Editing a nanobody against Cas2

The target was the bacterial CRISPR-associated endoribonuclease Cas2.

Target sequence: MLLISYDISDTKLRTRFAKFLKKFGERLQYSVFEIRNSERVLINIETQIKQYFEKKFSQNDSIIIFHMSAHCKITRYGFAKNQETDLLIL

Starting nanobody, numbered sequentially along the chain: QVQLQESGGGLVQAGGSLRLSCAASGSIAGAILLGWYRQAPGKEREFVAAIFNGTILVYADSVKGRFTISRDNAKNTVYLQMNSLKPEDTAVYYCAVVLSRRDLQPYWGQGTQVTVSS

The two are predicted to dock like this:
């Protein structure tokens, strides 16, 4: 099972992403989806994020994938203020 | 960072009930994920239940209708009410917390043993 939480500022891009996720799972909240049959679906979702959606992000846009199986693995796509802070710390 | 301590595990007969508690050393009010996992002997850890974004309740199919996750933010505690227990629910139960979008690592408790006899 995956939980996908996203924050996408552009309405057209956000709507397209929601329509894409509806193919695989259910909306639980405005910007949160649950995806149940996750292994093959995860590869497809991550491919589309990397090849299409992430390339169109605004500065503060993000997608977070929670892998609710074995280890609660968490994957983030896009920008966050931590990335700017990390550069200053380096 | 946060320290988590589970309690309330034990031995119970099939059809019985237990309530697990997970006490946190700090505030969980803003946590993005509050969850329960379990690990049976010789198996991988598996997801049981979570509170996501403070309000969304999610359950594994194997526990739906039998288990209820809840929380008390004033006590910094997460609960798992387990009803209609089955021998296949026998496992070590772990609490997990993801504190925020700025700290996307899971924190784990030590685990509490639940044993369901037939």
């Amino acid at each position: 099972m995956l939980l996908i939480s996203y924050d996408i500022s552009d309405t057209k891009l956000r709507t397209r992403f929601a329509k894409f996720l509806k193919k695989f799972g259910e909306r639980l909240q405005y910007s949160v989806f649950e995806i149940r049959n996750s292994e093959r679906v995860l590869i497809n979702i991550e491919t589309q994020i990397k090849q299409y959606f992430e390339k169109k992000f605004s500065q503060n846009d993000s997608i977070i994938i929670f892998h609710m199986s074995a280890h609660c693995k968490i994957t983030r796509y896009g920008f966050a203020k931590n990335q700017e802070t990390d550069l200053l710390i380096l | 960072q946060v320290q988590l301590q589970e309690s309330g595990g034990g031995l119970v007969q099939a059809g019985g009930s237990l309530r697990l508690s997970c006490a946190a050393s700090g505030s969980i009010a803003g946590a993005i994920l509050l969850g329960w996992y379990r690990q049976a002997p010789g198996k991988e850890r598996e997801f049981v239940a979570a509170i996501f974004n403070g309000t969304i309740l999610v359950y594994a199919d194997s526990v739906k209708g039998r288990f209820t996750i809840s929380r008390d933010n004033a006590k910094n505690t997460v609960y798992l009410q387990m009803n209609s227990l089955k021998p296949e629910d026998t496992a070590v139960y772990y609490c997990a917390v993801v504190l925020s979008r700025r700290d996307l690592q899971p924190y784990w408790g030590q685990g509490t043993q639940v044993t369901v006899s037939s």

All structures and binding changes here were computed by a prediction model, and none were measured in the lab.

Trial 1 made the edit L104S in the binder's CDR3, where leucine had rested against target I64, F66, I74 and R76. Predicted affinity was lower than for the starting design. Serine only grazed I74 and R76, and although binder D103 gained a backbone hydrogen bond to R76, binder N53 lost its bond to target Q29. A small polar side chain probably could not cover this largely hydrophobic patch.

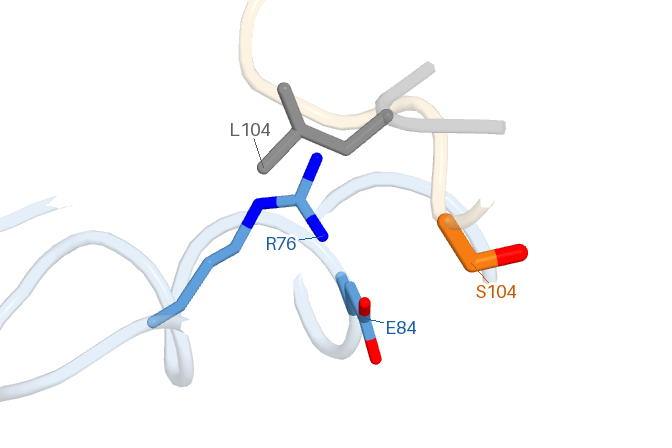
L104S near target R76 and E84, with the old binder overlaid on the new pose, the old side chain gray, the new one orange and target residues blue. Throughout, dashed lines are the polar contacts of just the one model drawn; some don't hold up in repeat predictions, and the text doesn't count them.

Trial 2 tried F52L in CDR2, replacing a ring that contacted target L3, S5, V32 and F66. The edit was predicted to be harmful. Leucine kept only L3 and F66, and binder N53 and R101 lost their hydrogen bonds to target Q29 and S5, respectively. The broader ring likely spanned these strand residues better.

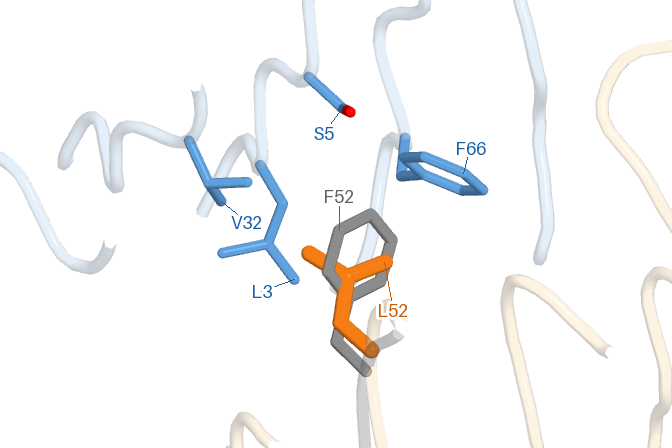
F52L with target L3, S5, V32 and F66.

In trial 3, I56D replaced a CDR2 isoleucine lying against target L28, Q29 and V32. By the model, this variant was much less likely to bind. It could not be placed reliably on the target, so its contacts were unknown. Burying a charge against leucine and valine would plausibly be costly.

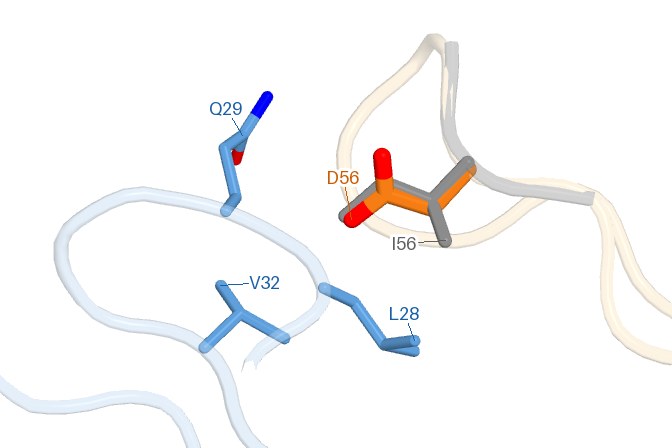
I56D laid onto the earlier design's pose, beside target L28, Q29 and V32.

Trial 4 was T55G/V98H. In CDR2, T55 had hydrogen-bonded to target Q29, while V98 in CDR3 touched target I74. Predicted affinity was far lower. Histidine kept I74 and bonded to the backbone of target C72, but glycine made no lasting contact. Binder N53 also lost its bond to Q29, and binder L104 lost target I64 and F66. Those losses may have outweighed the new bond, though neither edit could be blamed alone.

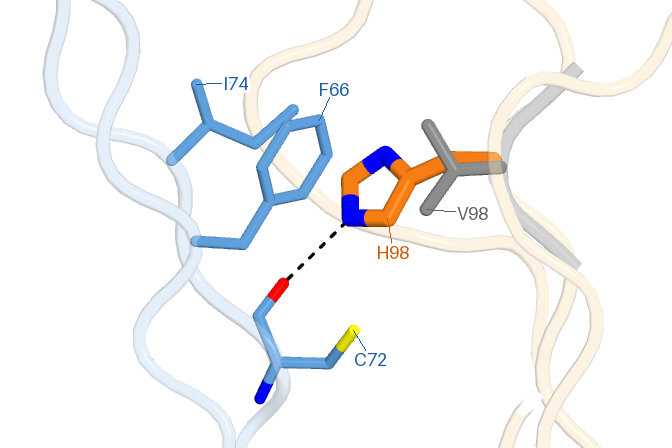
V98H with target F66, C72 and I74.

Trial 5 introduced A50F in CDR2, where alanine had only brushed target M68. The model rated the variant less likely to bind. The ring settled against M68, but the binder shifted: its R102 gained target F79, while its L104 lost target F66 and its W108 lost target H71. The ring was probably too bulky to fit without disturbing other contacts.

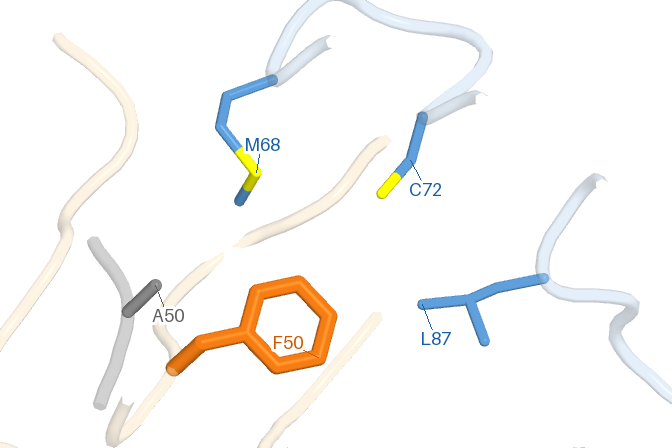
A50F with target M68, C72 and L87.

Trial 6, I56Y/R102N, changed the isoleucine beside target L28, Q29 and V32, along with a CDR3 arginine touching target N82. Together they were predicted to be harmful. Tyrosine kept L28 and Q29 but lost V32, asparagine found no stable partner, and binder F52 lost target S5. A flat ring may have fitted less snugly than branched isoleucine, although the edits were not separated.

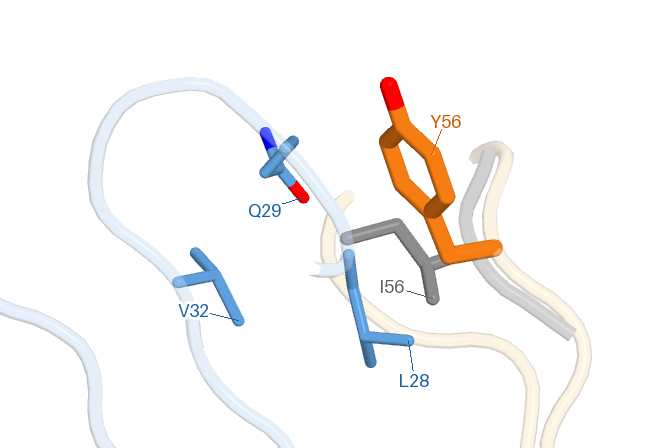
I56Y with target L28, Q29 and V32.

Trial 7 returned to the alanine at the edge of target M68 with A50P. Predicted affinity came out much lower. Proline made fuller contact with M68, but the binder moved and its W108 lost target H71. These small contact changes hardly explained the size of the drop. Proline restricts the backbone and lacks an amide hydrogen, so it may have distorted the base of CDR2.

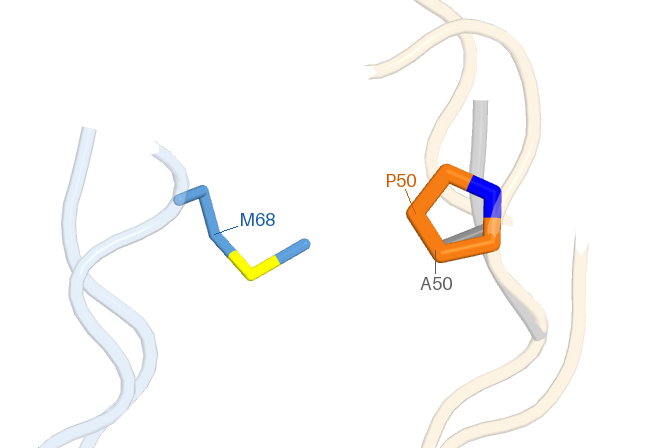
A50P beside target M68.

Trial 8 tested Y59W/R102S. Y59 in CDR2 had grazed target R36, and binder R102 had contacted target N82. The pair was predicted to be harmless but no improvement, so the starting design remained the current lead. Tryptophan formed a backbone hydrogen bond to R36, binder K64 no longer sat near that like charge, and serine had no consistent contact. Either these changes mattered little or they cancelled out.

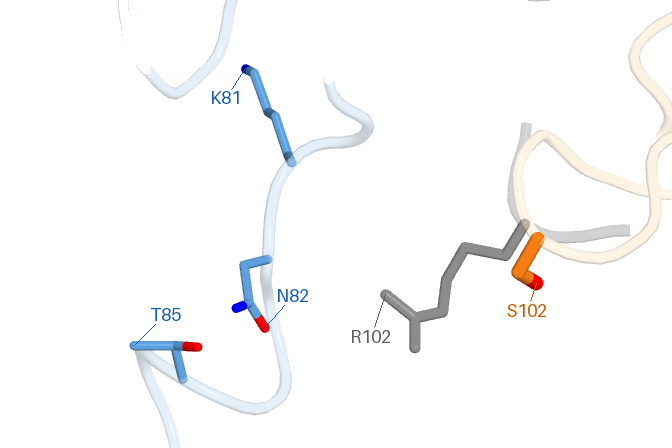
R102S with target K81, N82 and T85.

Trial 9 made N53Y in CDR2, replacing the asparagine that hydrogen-bonded to target Q29. Predicted affinity was higher, and this variant became the current lead. Tyrosine lay against target S5 and hydrogen-bonded to it, while binder F52 and R101 gave up their S5 contacts and binder L104 lost target F66. The larger side chain probably filled space over the target's strands that asparagine could not reach.

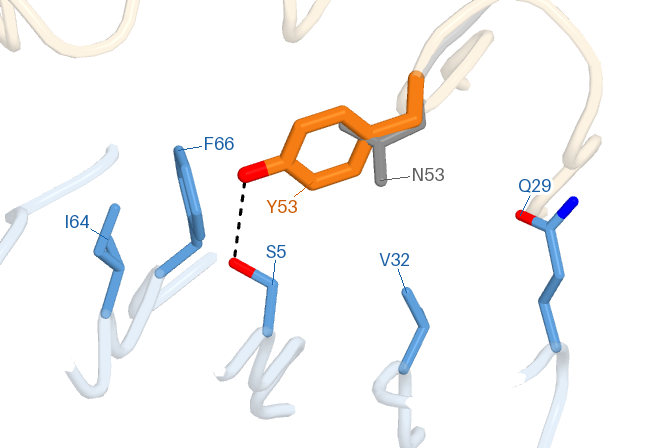
N53Y with target S5, Q29, V32, I64 and F66.

Trial 10 added T55G/P106G to the current lead, in which binder T55 only skimmed target Q29 and P106 in CDR3 rested on target C72. The combination was predicted to be very harmful. G55 held no contact, and G106 just grazed target L87. The binder shifted and gained backbone hydrogen bonds to target Q29 and R76, but its framework Y37 lost target M68, and its W108 lost target H71 and C72. The glycines may have loosened both loops. T55G was never tested alone, so its share remained uncertain.

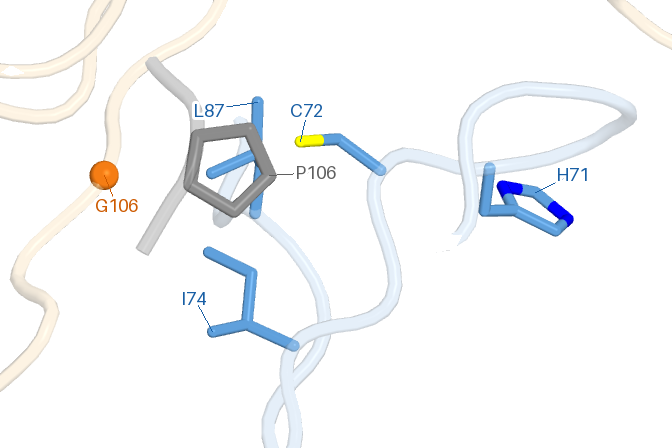
P106G with target H71, C72, I74 and L87.

Trial 11, A50V/Y53F, changed the alanine near target M68 and the tyrosine bonded to target S5. By the model, the result was more likely to bind, and it became the current lead. Valine still only brushed M68. Phenylalanine lacked the hydrogen bond but contacted target S5, V32 and F66. The pose shifted, with binder L33 moving from target M68 to C72, binder Y37 moving to target L90, and binder E44 bonding to target H71. A nonpolar ring may have suited V32 and F66 better, but valine could also have contributed.

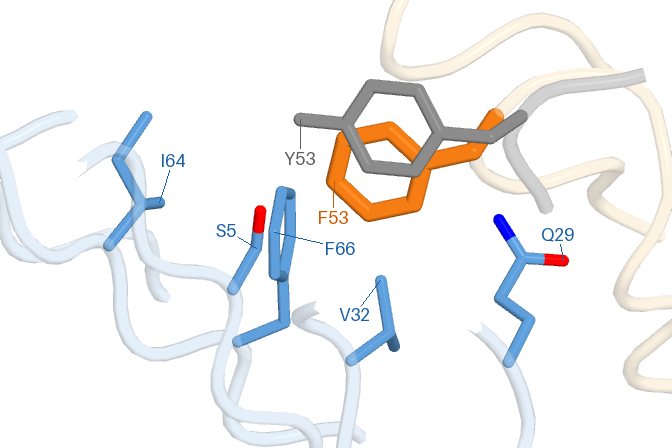
Y53F with target S5, Q29, V32, I64 and F66.

Trial 12 placed V98R in CDR3, where valine now lightly touched target I74, L88 and L90. Predicted affinity was far lower than for the current lead, and the model found no dependable binding arrangement. A long, charged arginine was probably hard to accommodate among those hydrophobic residues.

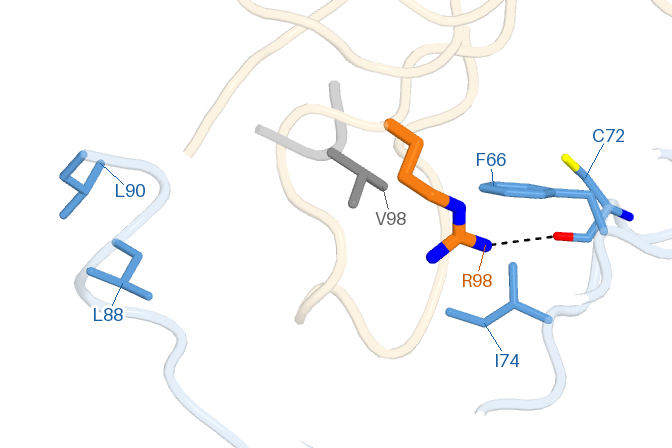
V98R with target F66, C72, I74, L88 and L90.

Trial 13 moved to CDR1 with I32F, at an isoleucine lying against target F66. The model made binding much less likely. No trustworthy pose emerged to explain why. Although the edit kept the position hydrophobic, the larger ring may have crowded F66 or the neighboring binder loops.

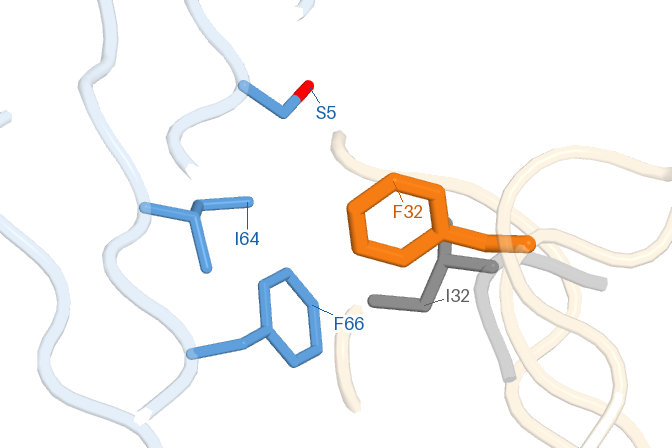
I32F with target S5, I64 and F66.

Trial 14 was T55V/A96I. In the current lead, binder T55 hydrogen-bonded to target Q29, and A96 in CDR3 grazed target L90. These edits were predicted to be strongly harmful. Valine, similar to threonine in shape but without its hydroxyl, kept no stable contact. Isoleucine reached target C72, binder L33 and Y37 shifted back to target M68, and binder E44 lost its bond to target H71. The missing hydroxyl, the added bulk or both could have been responsible.

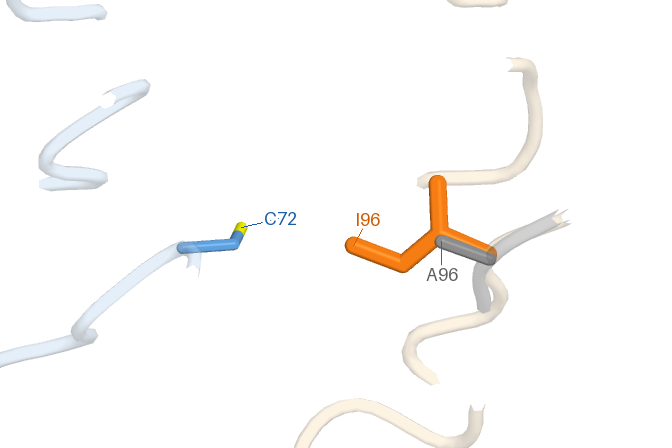
A96I beside target C72, with the old binder overlaid on the new pose.

Trial 15 tried I56K/L104V. The isoleucine had contacted target L28 and Q29, and the leucine target I74, R76 and D86. Predicted affinity was much lower. Lysine kept L28 and formed a salt bridge with target E34, while valine merely skimmed R76. As the pose moved, binder L33, Y37 and F47 lost target C72, L90 and S69, respectively. The salt bridge apparently could not repay the lost packing, whichever edit caused the shift.

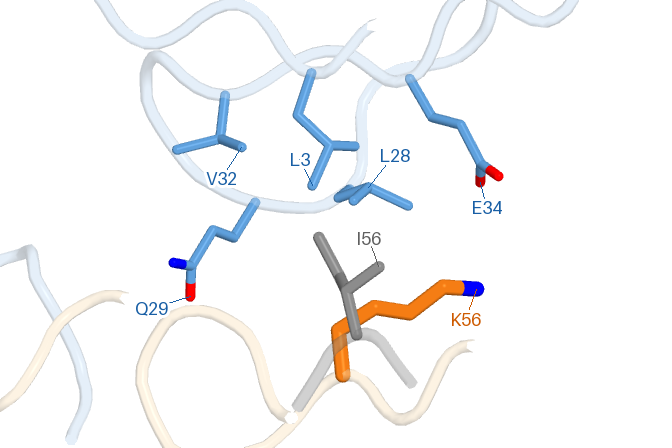
I56K with target L3, L28, Q29, V32 and E34.

Trial 16 tested V58I/R101K. V58 in CDR2 had touched target M1. R101 in CDR3 had hydrogen-bonded to the side chains and backbones of target S5 and S62, and lain against target Y6, D7, I64 and F79. The variant was less likely to bind, by the model. Isoleucine added target L3 and L28, but lysine kept only I64 and an existing backbone bond to target R76, and the pose shifted. Lysine probably could not replace arginine's flat, hydrogen-bonding guanidinium group, though the pairing left that unproven.

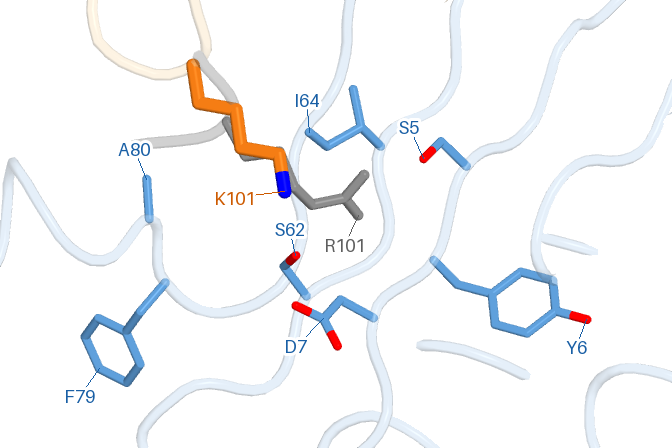
R101K with target S5, Y6, D7, S62, I64 and F79.

The best design overall came from trial 11 and differed from the start by A50V/N53F. Its predicted affinity was far higher than the starting nanobody's, and its interface was modelled with confidence.

Final sequence: QVQLQESGGGLVQAGGSLRLSCAASGSIAGAILLGWYRQAPGKEREFVAVIFFGTILVYADSVKGRFTISRDNAKNTVYLQMNSLKPEDTAVYYCAVVLSRRDLQPYWGQGTQVTVSS

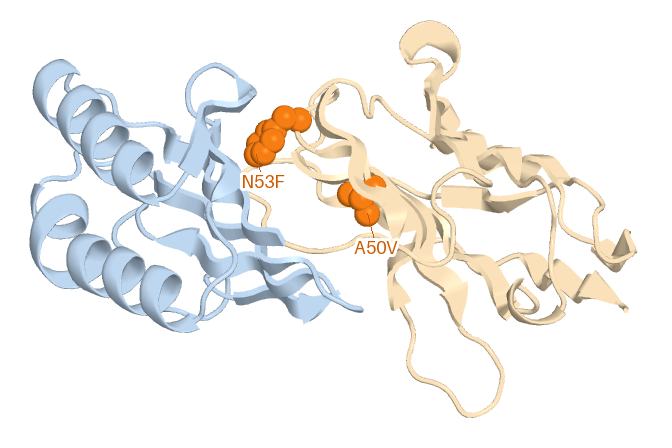
The whole final complex, with the target pale blue, the binder pale orange and the A50V/N53F side chains as orange spheres.

The predictions favored a binder that covered the target's hydrophobic strands with closely fitted side chains. In CDR2, that meant aromatic rings at 52 and 53 over target L3, S5, V32 and F66, and isoleucine at 56 against target L28 and Q29. Binder I32 met target F66, and binder L104 covered target I74 and R76, while binder L33, Y37, P106 and W108 gathered around target L90.

The polar contacts in the favored design ran from binder R101 to target S5 and S62, from binder T55 to target Q29, and from framework E44 and the F47 backbone to target H71 and A70. Keeping arginine at 101 and threonine at 55 looked preferable, though that evidence came from paired edits.

On the binder, the predictions argued against charge at 56 or 98, a ring at 32, smaller side chains at 52 or 104, and glycines at 55 and 106 together. Position 50 accommodated alanine or valine but did poorly with phenylalanine or proline. Several variants gained a hydrogen bond or salt bridge and still had lower predicted affinity, so a new contact was best judged alongside what the rest of the interface lost.